Client: The target is a tetratricopeptide repeat-containing protein from Cytophagales: MKNSLLENLIAFYEEDPDDPFNIYALALEYQKSDLGKAEVYFDTLLERHPDYLATYYNAGAFFAGLEKNEKAEIIYQKGIDLALNMKNTKTHQELLRAYRFFLDELED

The starting binder is an antibody Fv: VH: QVQLVQSGAEVKKPGASVKVSCKASGYISTVSTTNWVRQAPGQGLEWMGDIRLKSGKTQYDKKFQGRVTMTRDTSISTAYMELSRLRSDDTAVYYCARGYTKYGLPLGLSVWGQGTTVTVSS VL: DIQMTQSPSFLSASVGDRVTITCRASQGISDYLAWYQQKPEKAPKRLIYAADTLKSGVPSRFSGSGSGTEFTLTISSLQPEDFATYYCQQDYSTPYTFGQGTKLEIK

Predicted starting complex, target first:
Amino acid sequence: MKNSLLENLIAFYEEDPDDPFNIYALALEYQKSDLGKAEVYFDTLLERHPDYLATYYNAGAFFAGLEKNEKAEIIYQKGIDLALNMKNTKTHQELLRAYRFFLDELED
Amino acid sequence: QVQLVQSGAEVKKPGASVKVSCKASGYISTVSTTNWVRQAPGQGLEWMGDIRLKSGKTQYDKKFQGRVTMTRDTSISTAYMELSRLRSDDTAVYYCARGYTKYGLPLGLSVWGQGTTVTVSS
Amino acid sequence: DIQMTQSPSFLSASVGDRVTITCRASQGISDYLAWYQQKPEKAPKRLIYAADTLKSGVPSRFSGSGSGTEFTLTISSLQPEDFATYYCQQDYSTPYTFGQGTKLEIK
Repeated sequence: MKNSLLENLIAFYEEDPDDPFNIYALALEYQKSDLGKAEVYFDTLLERHPDYLATYYNAGAFFAGLEKNEKAEIIYQKGIDLALNMKNTKTHQELLRAYRFFLDELED
Repeated sequence: QVQLVQSGAEVKKPGASVKVSCKASGYISTVSTTNWVRQAPGQGLEWMGDIRLKSGKTQYDKKFQGRVTMTRDTSISTAYMELSRLRSDDTAVYYCARGYTKYGLPLGLSVWGQGTTVTVSS
Repeated sequence: DIQMTQSPSFLSASVGDRVTITCRASQGISDYLAWYQQKPEKAPKRLIYAADTLKSGVPSRFSGSGSGTEFTLTISSLQPEDFATYYCQQDYSTPYTFGQGTKLEIK
């Protein structure tokens, strides 16, 4: 029996629904096909796992793509602050570049 | 998406004050500033100061300290620049422009208003 | 205060020429440098920010380079619509000063 990637990720999530990696994997996969569900899983990450740094780049881009600009900005700023506090220089610079791009795109 | 629309031209006598408005359309970030830049006839660009639209915090070039006041009304997305004790050498076009603060954001002055001509003559 | 010095102040060139304008800061400003184009009786328009980042919609013949104290704006093949005055500006520390400008005339 051949399962889709999404079906496999749902199974992993159901085995450990509080693991932020499982929630994050679902958010990424759902944004390909079901933006409403992707939003729910990104919101779950932001609310329940605010220290899961991987969330912020993709969630910022996701909500910016939905034109939810105030939310996207807050997400980027939180991610930048978190990356700085964790001394994760690489992710800090990546988030800064994403935030600059987000601001520049709003003017176009 | 973002546009800045300024109030119309002003003619003033020496000693008077002028207040120029700058209305923003589009999204206003928590790190957005409105910058004021003037240009005397035939001259270059001169930065006067800025204001953070959300907080109202200001920065002024020291040469205008004591004569310039920058304010904003967040309910109508409008910034104001008031220049007092006008002199003939304050004759210039006054521009507002969108800038940014915090987070090391070297974006410059991204969007400019159309300019407001202020003429100071007796 | 950081002084910004442009060179040349005036430049005359032909359509198709490669044009370079330089901007020098009196102290290090990292990449906190923007370039603006201003046509007569118009507001300035940002071309480049962060020393080398081209604004979306600006023709690819425009490019910027440099960091620290020395910066350049290059137009690789000058077009008739490029006649204007060009300004650099640092946004490293207040006051956010401009260069004196470079007036580019097309022969």

Where do they meet?

Consultant: On a mostly helical surface, where acidic Glu73, Asp104, Glu107 and Asp108 accompany Gln77, Tyr99, Arg100 and Leu103. CDR-H1 lies against Glu73, CDR-H3 covers the stretch from Tyr99 to Glu107, and the light chain forms salt bridges with the acidic C-terminal end.

Target residues have no prefix, while H: and L: mark the binder's heavy and light chains, each numbered sequentially rather than by an antibody scheme. All structures and binding effects here are computed predictions, not experimental observations.

Client: What does H:p.Thr30Lys do in CDR-H1?

Consultant: It is predicted to destabilize the complex, so the starting design remains the parent, the best design so far. H:Thr30 hydrogen-bonds to Gln77 and, through its backbone, to Glu73. Lysine only grazes those residues and Ile74, and the salt bridge from L:Arg46 to Glu107 also goes. A nearby acid apparently does not make a long cation a good replacement for a short, well-placed polar group.

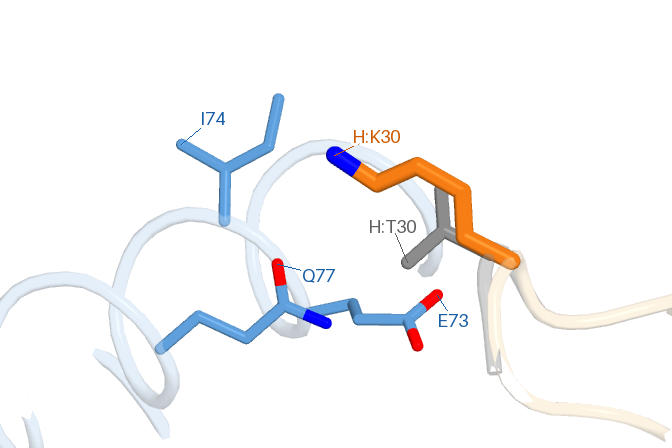
H:p.Thr30Lys beside Glu73, Ile74 and Gln77, with the old side chain gray, the new one orange and target residues blue. In every panel, a dashed line is a polar contact in that particular model; only those that persist from model to model count as bonds in the text.

Client: How about H:p.Arg98Leu, H:p.Leu107Ile and H:p.Ser110Asp in CDR-H3, with L:p.Lys55Asn in CDR-L2?

Consultant: Predicted affinity is far lower, and the parent stays. In the parent, H:Arg98 brushes Glu107, H:Leu107 rests on Arg100 and Leu103, H:Ser110 hydrogen-bonds to Glu107, and L:Lys55 pairs with Asp104 and Asp108. The variant cannot be placed reliably, so its contacts are unknown. Removing two positive charges and adding a negative one probably suits this acidic patch poorly, but no single substitution can be blamed.

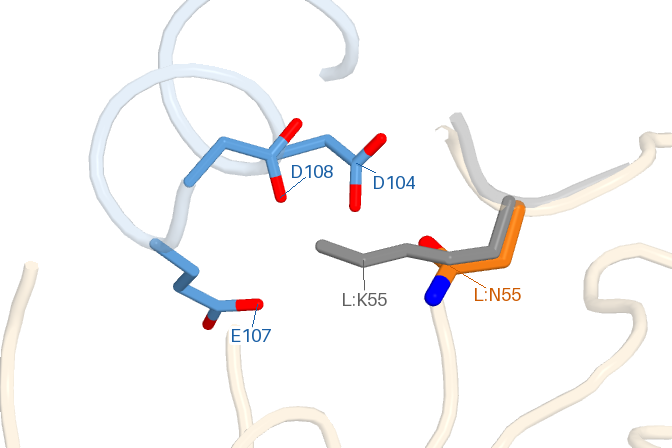
L:p.Lys55Asn near Asp104, Glu107 and Asp108, with the variant laid onto the parent's pose.

Client: And H:p.Pro106Asp, in CDR-H3?

Consultant: This is predicted to stabilize the complex, and the variant becomes the parent. Proline simply lies against Arg100, whereas aspartate forms a salt bridge with it. Arg100 is a positive spot in a largely acidic site, so charge pairing plausibly explains the gain.

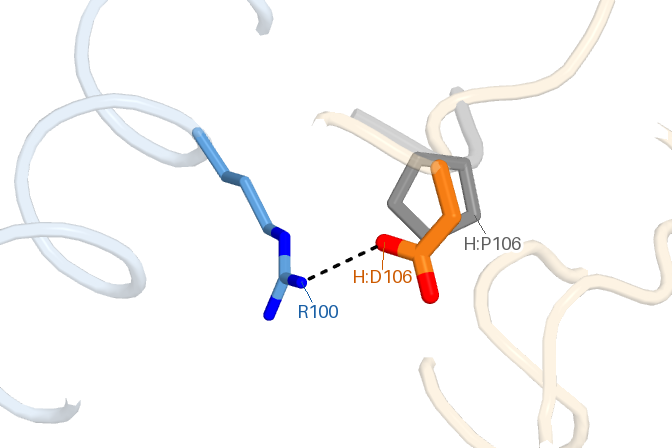
H:p.Pro106Asp next to the target's Arg100.

Client: What happens with L:p.Ser56Thr in CDR-L2?

Consultant: Predicted affinity is essentially unchanged, so serine stays. Both residues only skim Asp104 and Asp108, and the added methyl group seems to find little to engage at this edge of the interface.

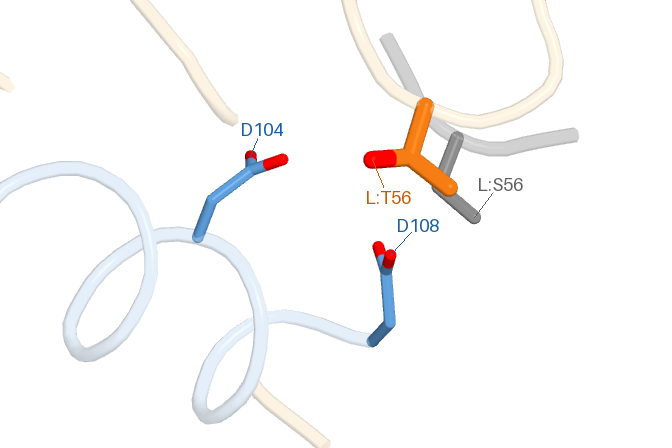
L:p.Ser56Thr with Asp104 and Asp108 of the target.

Client: What about H:p.Val111Lys in CDR-H3 together with the framework substitution L:p.Tyr49Val?

Consultant: Predicted affinity is higher, and both are carried forward. H:Lys111 keeps valine's packing against Glu107 and adds a hydrogen bond to that residue's backbone. L:Tyr49 has only a glancing contact with Asp104 in the parent, and valine makes no lasting one. The salt bridges from H:Asp106 to Arg100 and from L:Lys55 to Asp108 disappear, so the contacts explain the gain poorly, and neither substitution can take sole credit.

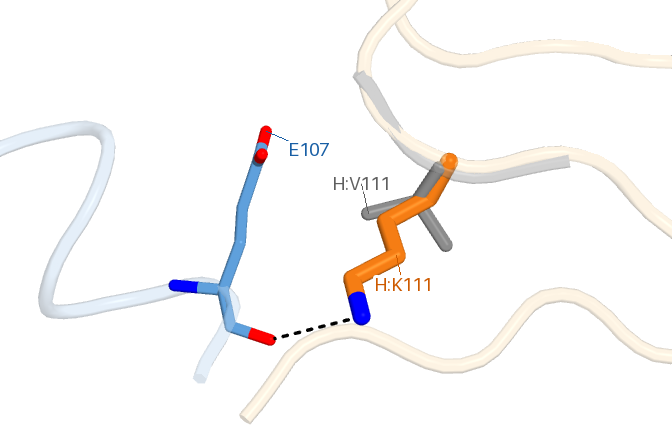
H:p.Val111Lys beside the target's Glu107.

Client: How does H:p.Thr30Tyr fare with H:p.Gly104Tyr in CDR-H3?

Consultant: The pair is predicted to destabilize the complex strongly and is dropped. H:Tyr30 keeps the backbone bond to Glu73 and leans on that residue, but loses the bond to Gln77. H:Tyr104 retains glycine's backbone bond to Arg100 and reaches Leu96. Its neighbour H:Tyr103, however, comes away from Gln77, Ile80 and Tyr99. The added bulk may displace more useful packing than it supplies.

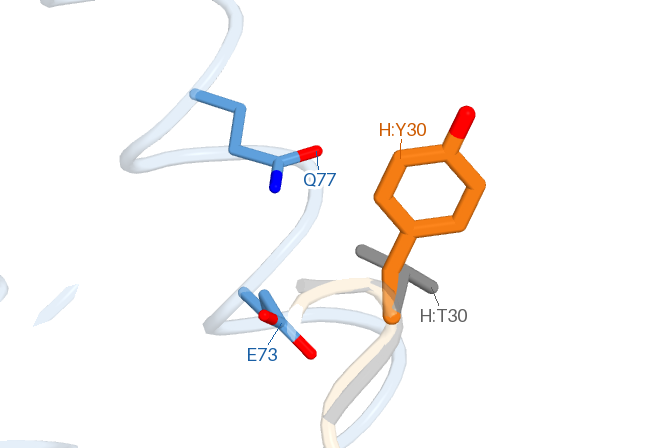
H:p.Thr30Tyr with the target's Glu73 and Gln77.

Client: Suppose H:p.Val31Ile in CDR-H1, H:p.Leu53Ile and H:p.Lys57Glu in CDR-H2, and H:p.Leu107Phe come together?

Consultant: They are predicted to stabilize the complex, and all four enter the parent. H:Ile31 settles against Tyr99, which valine scarcely reaches. H:Phe107 keeps leucine's contacts with Arg100 and Leu103 and extends to Asp104. Neither CDR-H2 position holds the target before or after. Elsewhere, H:Thr30 gains packing against Glu73, while H:Gly104 and H:Leu105 lose backbone bonds to Arg100 and H:Leu105 leaves Leu103. The larger hydrophobic side chains may cover the helix better, though this variant cannot separate their effects.

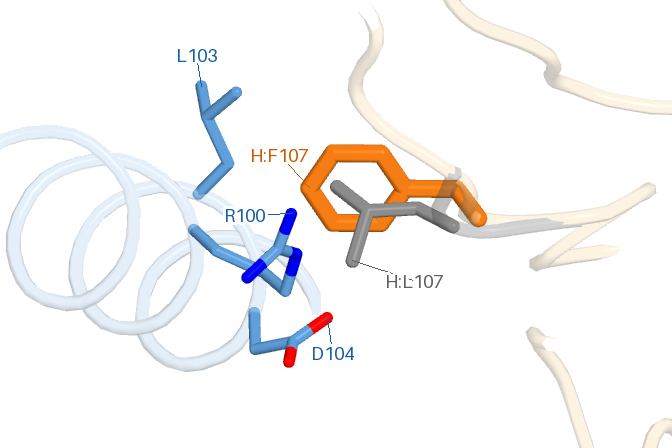
H:p.Leu107Phe among Arg100, Leu103 and Asp104.

Client: What does H:p.Lys102Gly do in CDR-H3?

Consultant: Predicted affinity is higher, making this the new parent. Neither lysine nor glycine has a steady contact with the target, but H:Ile31 now also reaches Leu103. The benefit is presumably indirect, perhaps because glycine's flexible backbone and lack of a side chain let the loops settle more closely.

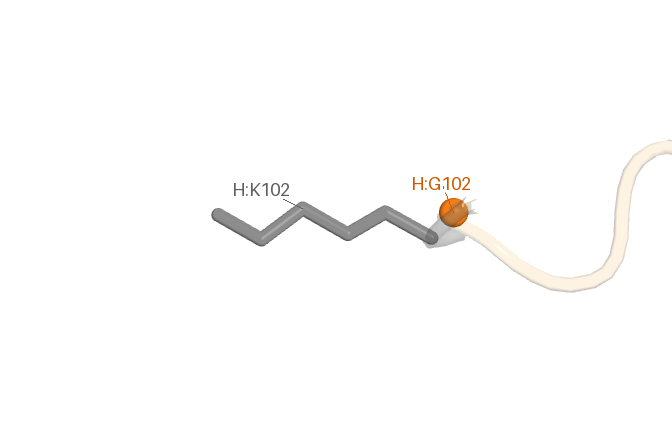
H:p.Lys102Gly, with no target residue near enough to be drawn.

Client: And H:p.Tyr27His, H:p.Ser29Lys and H:p.Thr30Tyr in CDR-H1, plus H:p.Phe107Leu?

Consultant: Predicted affinity falls sharply, so none is kept. The parent's three CDR-H1 residues all hydrogen-bond to Glu73. H:Tyr27 also lies against Asn69, Glu70 and Leu106, while H:Phe107 covers Arg100, Leu103 and Asp104. No trustworthy bound arrangement emerges for the variant, so I can only infer that disturbing both patches at once is too costly.

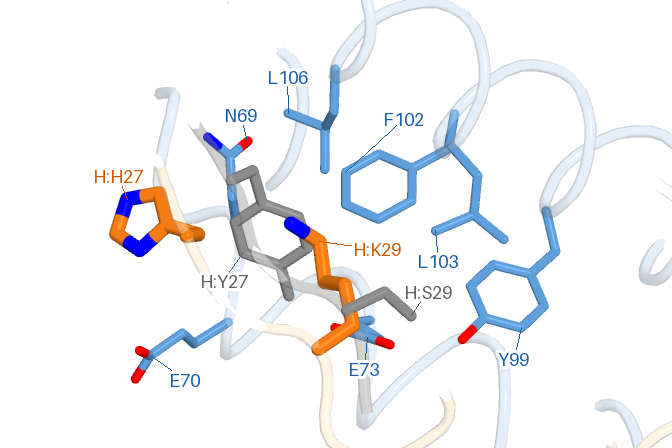
H:p.Tyr27His and H:p.Ser29Lys, with target residues including Asn69, Glu70, Glu73 and Leu106.

Client: What about H:p.Phe107Leu by itself?

Consultant: Even alone it is predicted to destabilize the complex greatly, and phenylalanine stays. Leucine keeps Arg100 but meets Phe101 in place of Leu103 and Asp104. H:Leu105 loses its packing against Arg100 and H:Tyr27 its bond to the Asn69 backbone, although L:Arg46 gains a salt bridge to Asp104. Leucine does reach Leu103 in earlier parents, so the broad ring appears important for seating this particular combination of loops.

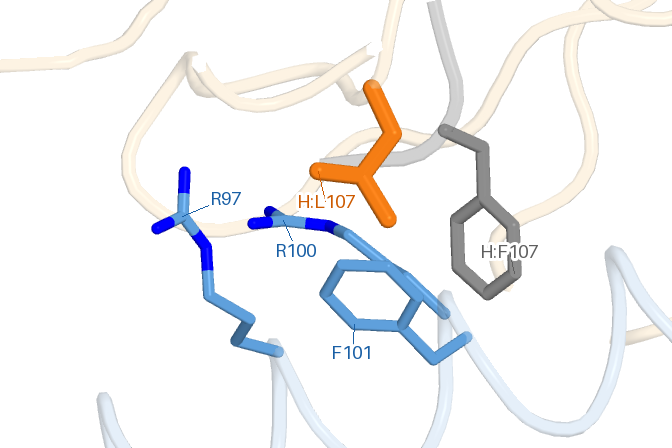
H:p.Phe107Leu near Arg97, Arg100 and Phe101, with the parent laid onto the variant's pose.

Client: How do H:p.Tyr27Leu and H:p.Thr30Asn fare together?

Consultant: Predicted affinity is much lower, leaving the parent in place. H:Leu27 still touches Asn69, Glu70 and Leu106, but lacks tyrosine's hydrogen bonds to Glu73 and the Asn69 backbone, as well as its packing against Glu73. H:Asn30 keeps the bond to Gln77 and its own backbone bond to Glu73, but loses threonine's other bond to that acid. H:Ile31 also slips off Leu103. Both substitutions remove a hydroxyl, suggesting that packing alone does not satisfy this polar patch.

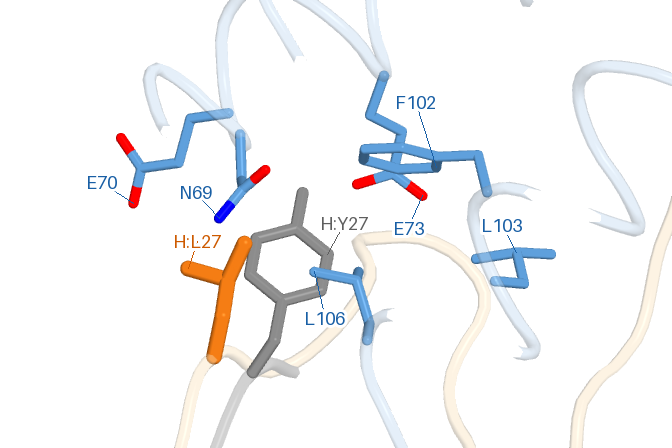
H:p.Tyr27Leu with Asn69, Glu70, Glu73, Phe102, Leu103 and Leu106.

Client: What if H:p.Lys111Val restores the starting residue?

Consultant: Predicted affinity is about the same, and the parent keeps lysine. Either side chain rests against Glu107, and lysine's earlier backbone bond is already absent in this parent. H:Phe107 loses its contact with Asp104 at no evident cost. A positive charge at H:111 therefore seems dispensable in this background.

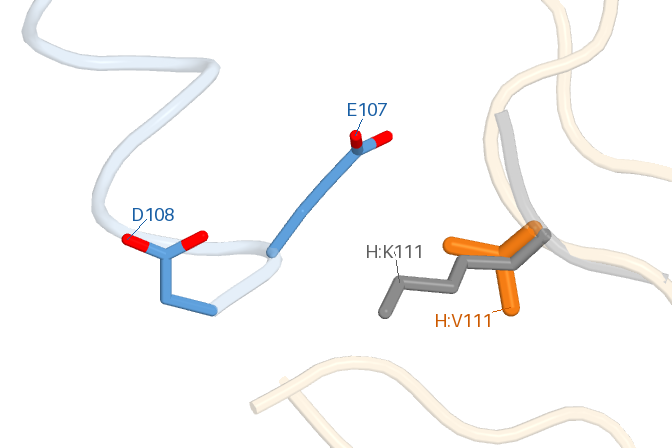
H:p.Lys111Val beside the target's Glu107 and Asp108.

Client: And H:p.Ser110Asp on its own?

Consultant: It is predicted to destabilize the complex severely and is not retained. Serine's hydrogen bond to Glu107 gives way to a carboxylate pressed close to another carboxylate. H:Val2 loses both its packing and its backbone bond with Glu107, and H:Tyr27 loses its bond to Asn69. Charge repulsion on top of a lost hydrogen bond is the likely cause.

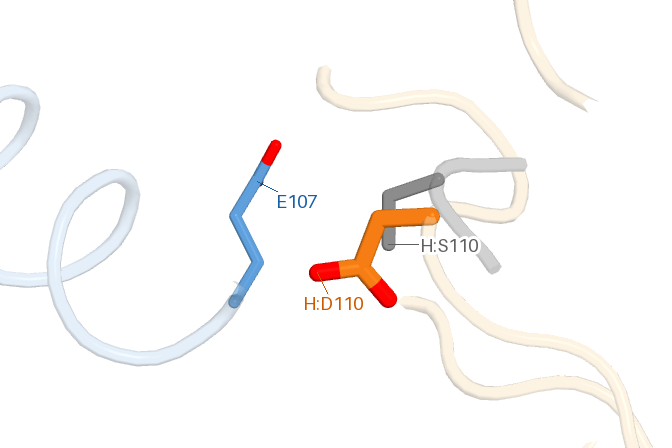
H:p.Ser110Asp next to the target's Glu107.

Client: What does H:p.Ser110His do at the same position?

Consultant: Predicted affinity is lower, though the drop is smaller than with aspartate, and serine stays. Histidine touches Glu107 without hydrogen-bonding to it. H:Lys111 gains a bond to the Glu107 backbone, but H:Val2 loses its own, and H:Tyr27 again loses its bond to Asn69. Avoiding negative charge seems insufficient, since both replacements point to a need for a small hydrogen-bond donor.

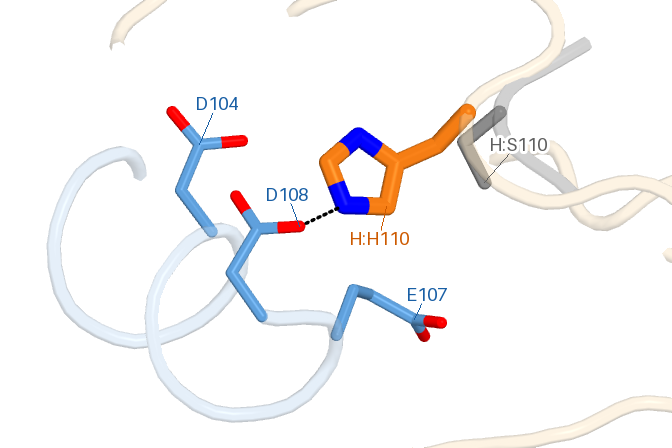
H:p.Ser110His with Asp104, Glu107 and Asp108.

Client: How about H:p.Tyr100His with H:p.Phe107Met, both in CDR-H3?

Consultant: Together they are predicted to destabilize the complex, so the parent stands. H:His100 preserves the hydrogen bond to Glu107 but not tyrosine's packing against Leu103 and Glu107. H:Met107 holds Arg100 and Leu103 but misses Asp104, and H:Tyr103 leaves Tyr99. New salt bridges join H:Arg98 to Glu107 and L:Arg46 to Asp104, and H:Gln1 gains a backbone bond with Leu106. These apparently do not make up for the reduced aromatic packing, though each substitution's share is unresolved.

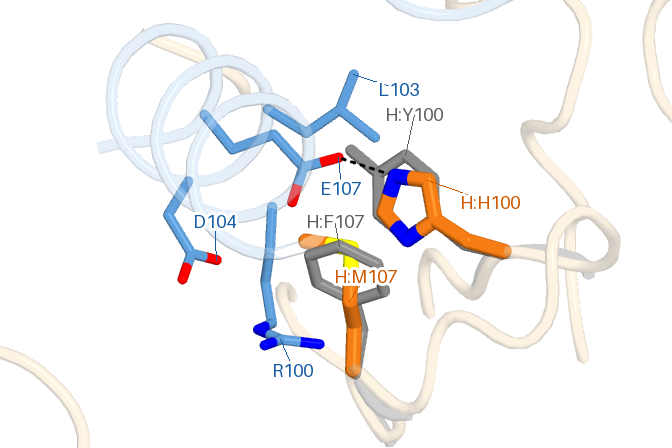
H:p.Tyr100His and H:p.Phe107Met near Arg100, Leu103, Asp104 and Glu107.

Client: Which design comes out best overall?

Consultant: The current parent, which carries H:p.Val31Ile, H:p.Leu53Ile, H:p.Lys57Glu, H:p.Lys102Gly, H:p.Pro106Asp, H:p.Leu107Phe, H:p.Val111Lys and L:p.Tyr49Val. Its predicted affinity is far higher than the starting design's, and its interface is modelled with confidence.

Its sequence is: VH: QVQLVQSGAEVKKPGASVKVSCKASGYISTISTTNWVRQAPGQGLEWMGDIRIKSGETQYDKKFQGRVTMTRDTSISTAYMELSRLRSDDTAVYYCARGYTGYGLDFGLSKWGQGTTVTVSS VL: DIQMTQSPSFLSASVGDRVTITCRASQGISDYLAWYQQKPEKAPKRLIVAADTLKSGVPSRFSGSGSGTEFTLTISSLQPEDFATYYCQQDYSTPYTFGQGTKLEIK

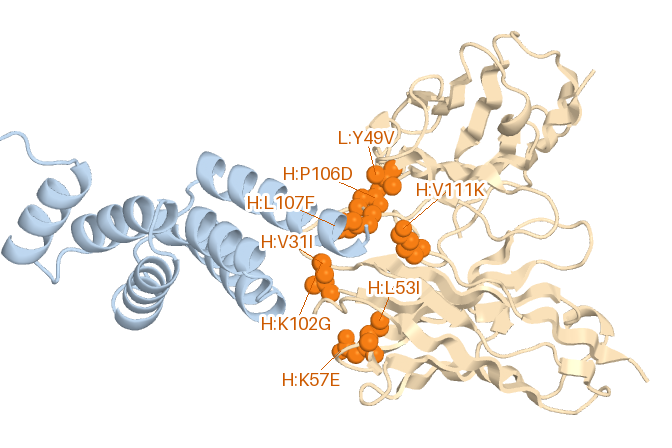
The whole final complex, with the target pale blue, the binder pale orange and side chains that differ from the start as orange spheres.

Client: So what does this target want from a binder?

Consultant: The predictions favor hydrophobic packing between two polar anchors. At one anchor, hydroxyl-bearing H:Tyr27, H:Ser29 and H:Thr30 bond to Glu73. At the other, H:Tyr100 and the small H:Ser110 bond to Glu107, while the positive L:Arg46 and L:Lys55 pair with Glu107 and Asp104. Between them, H:Ile31, H:Tyr103, H:Leu105 and H:Phe107 cover Tyr99, Arg100 and Leu103, with the clearest evidence for the aromatic ring at H:107. Glycine at H:102 and aspartate at H:106 are each favored when introduced, although neither has a steady target contact in the final model.

The predictions argue against long or bulky residues at H:30, stripping hydroxyls from CDR-H1, returning H:107 to leucine, and putting an acidic or large side chain at H:110, where it faces Glu107.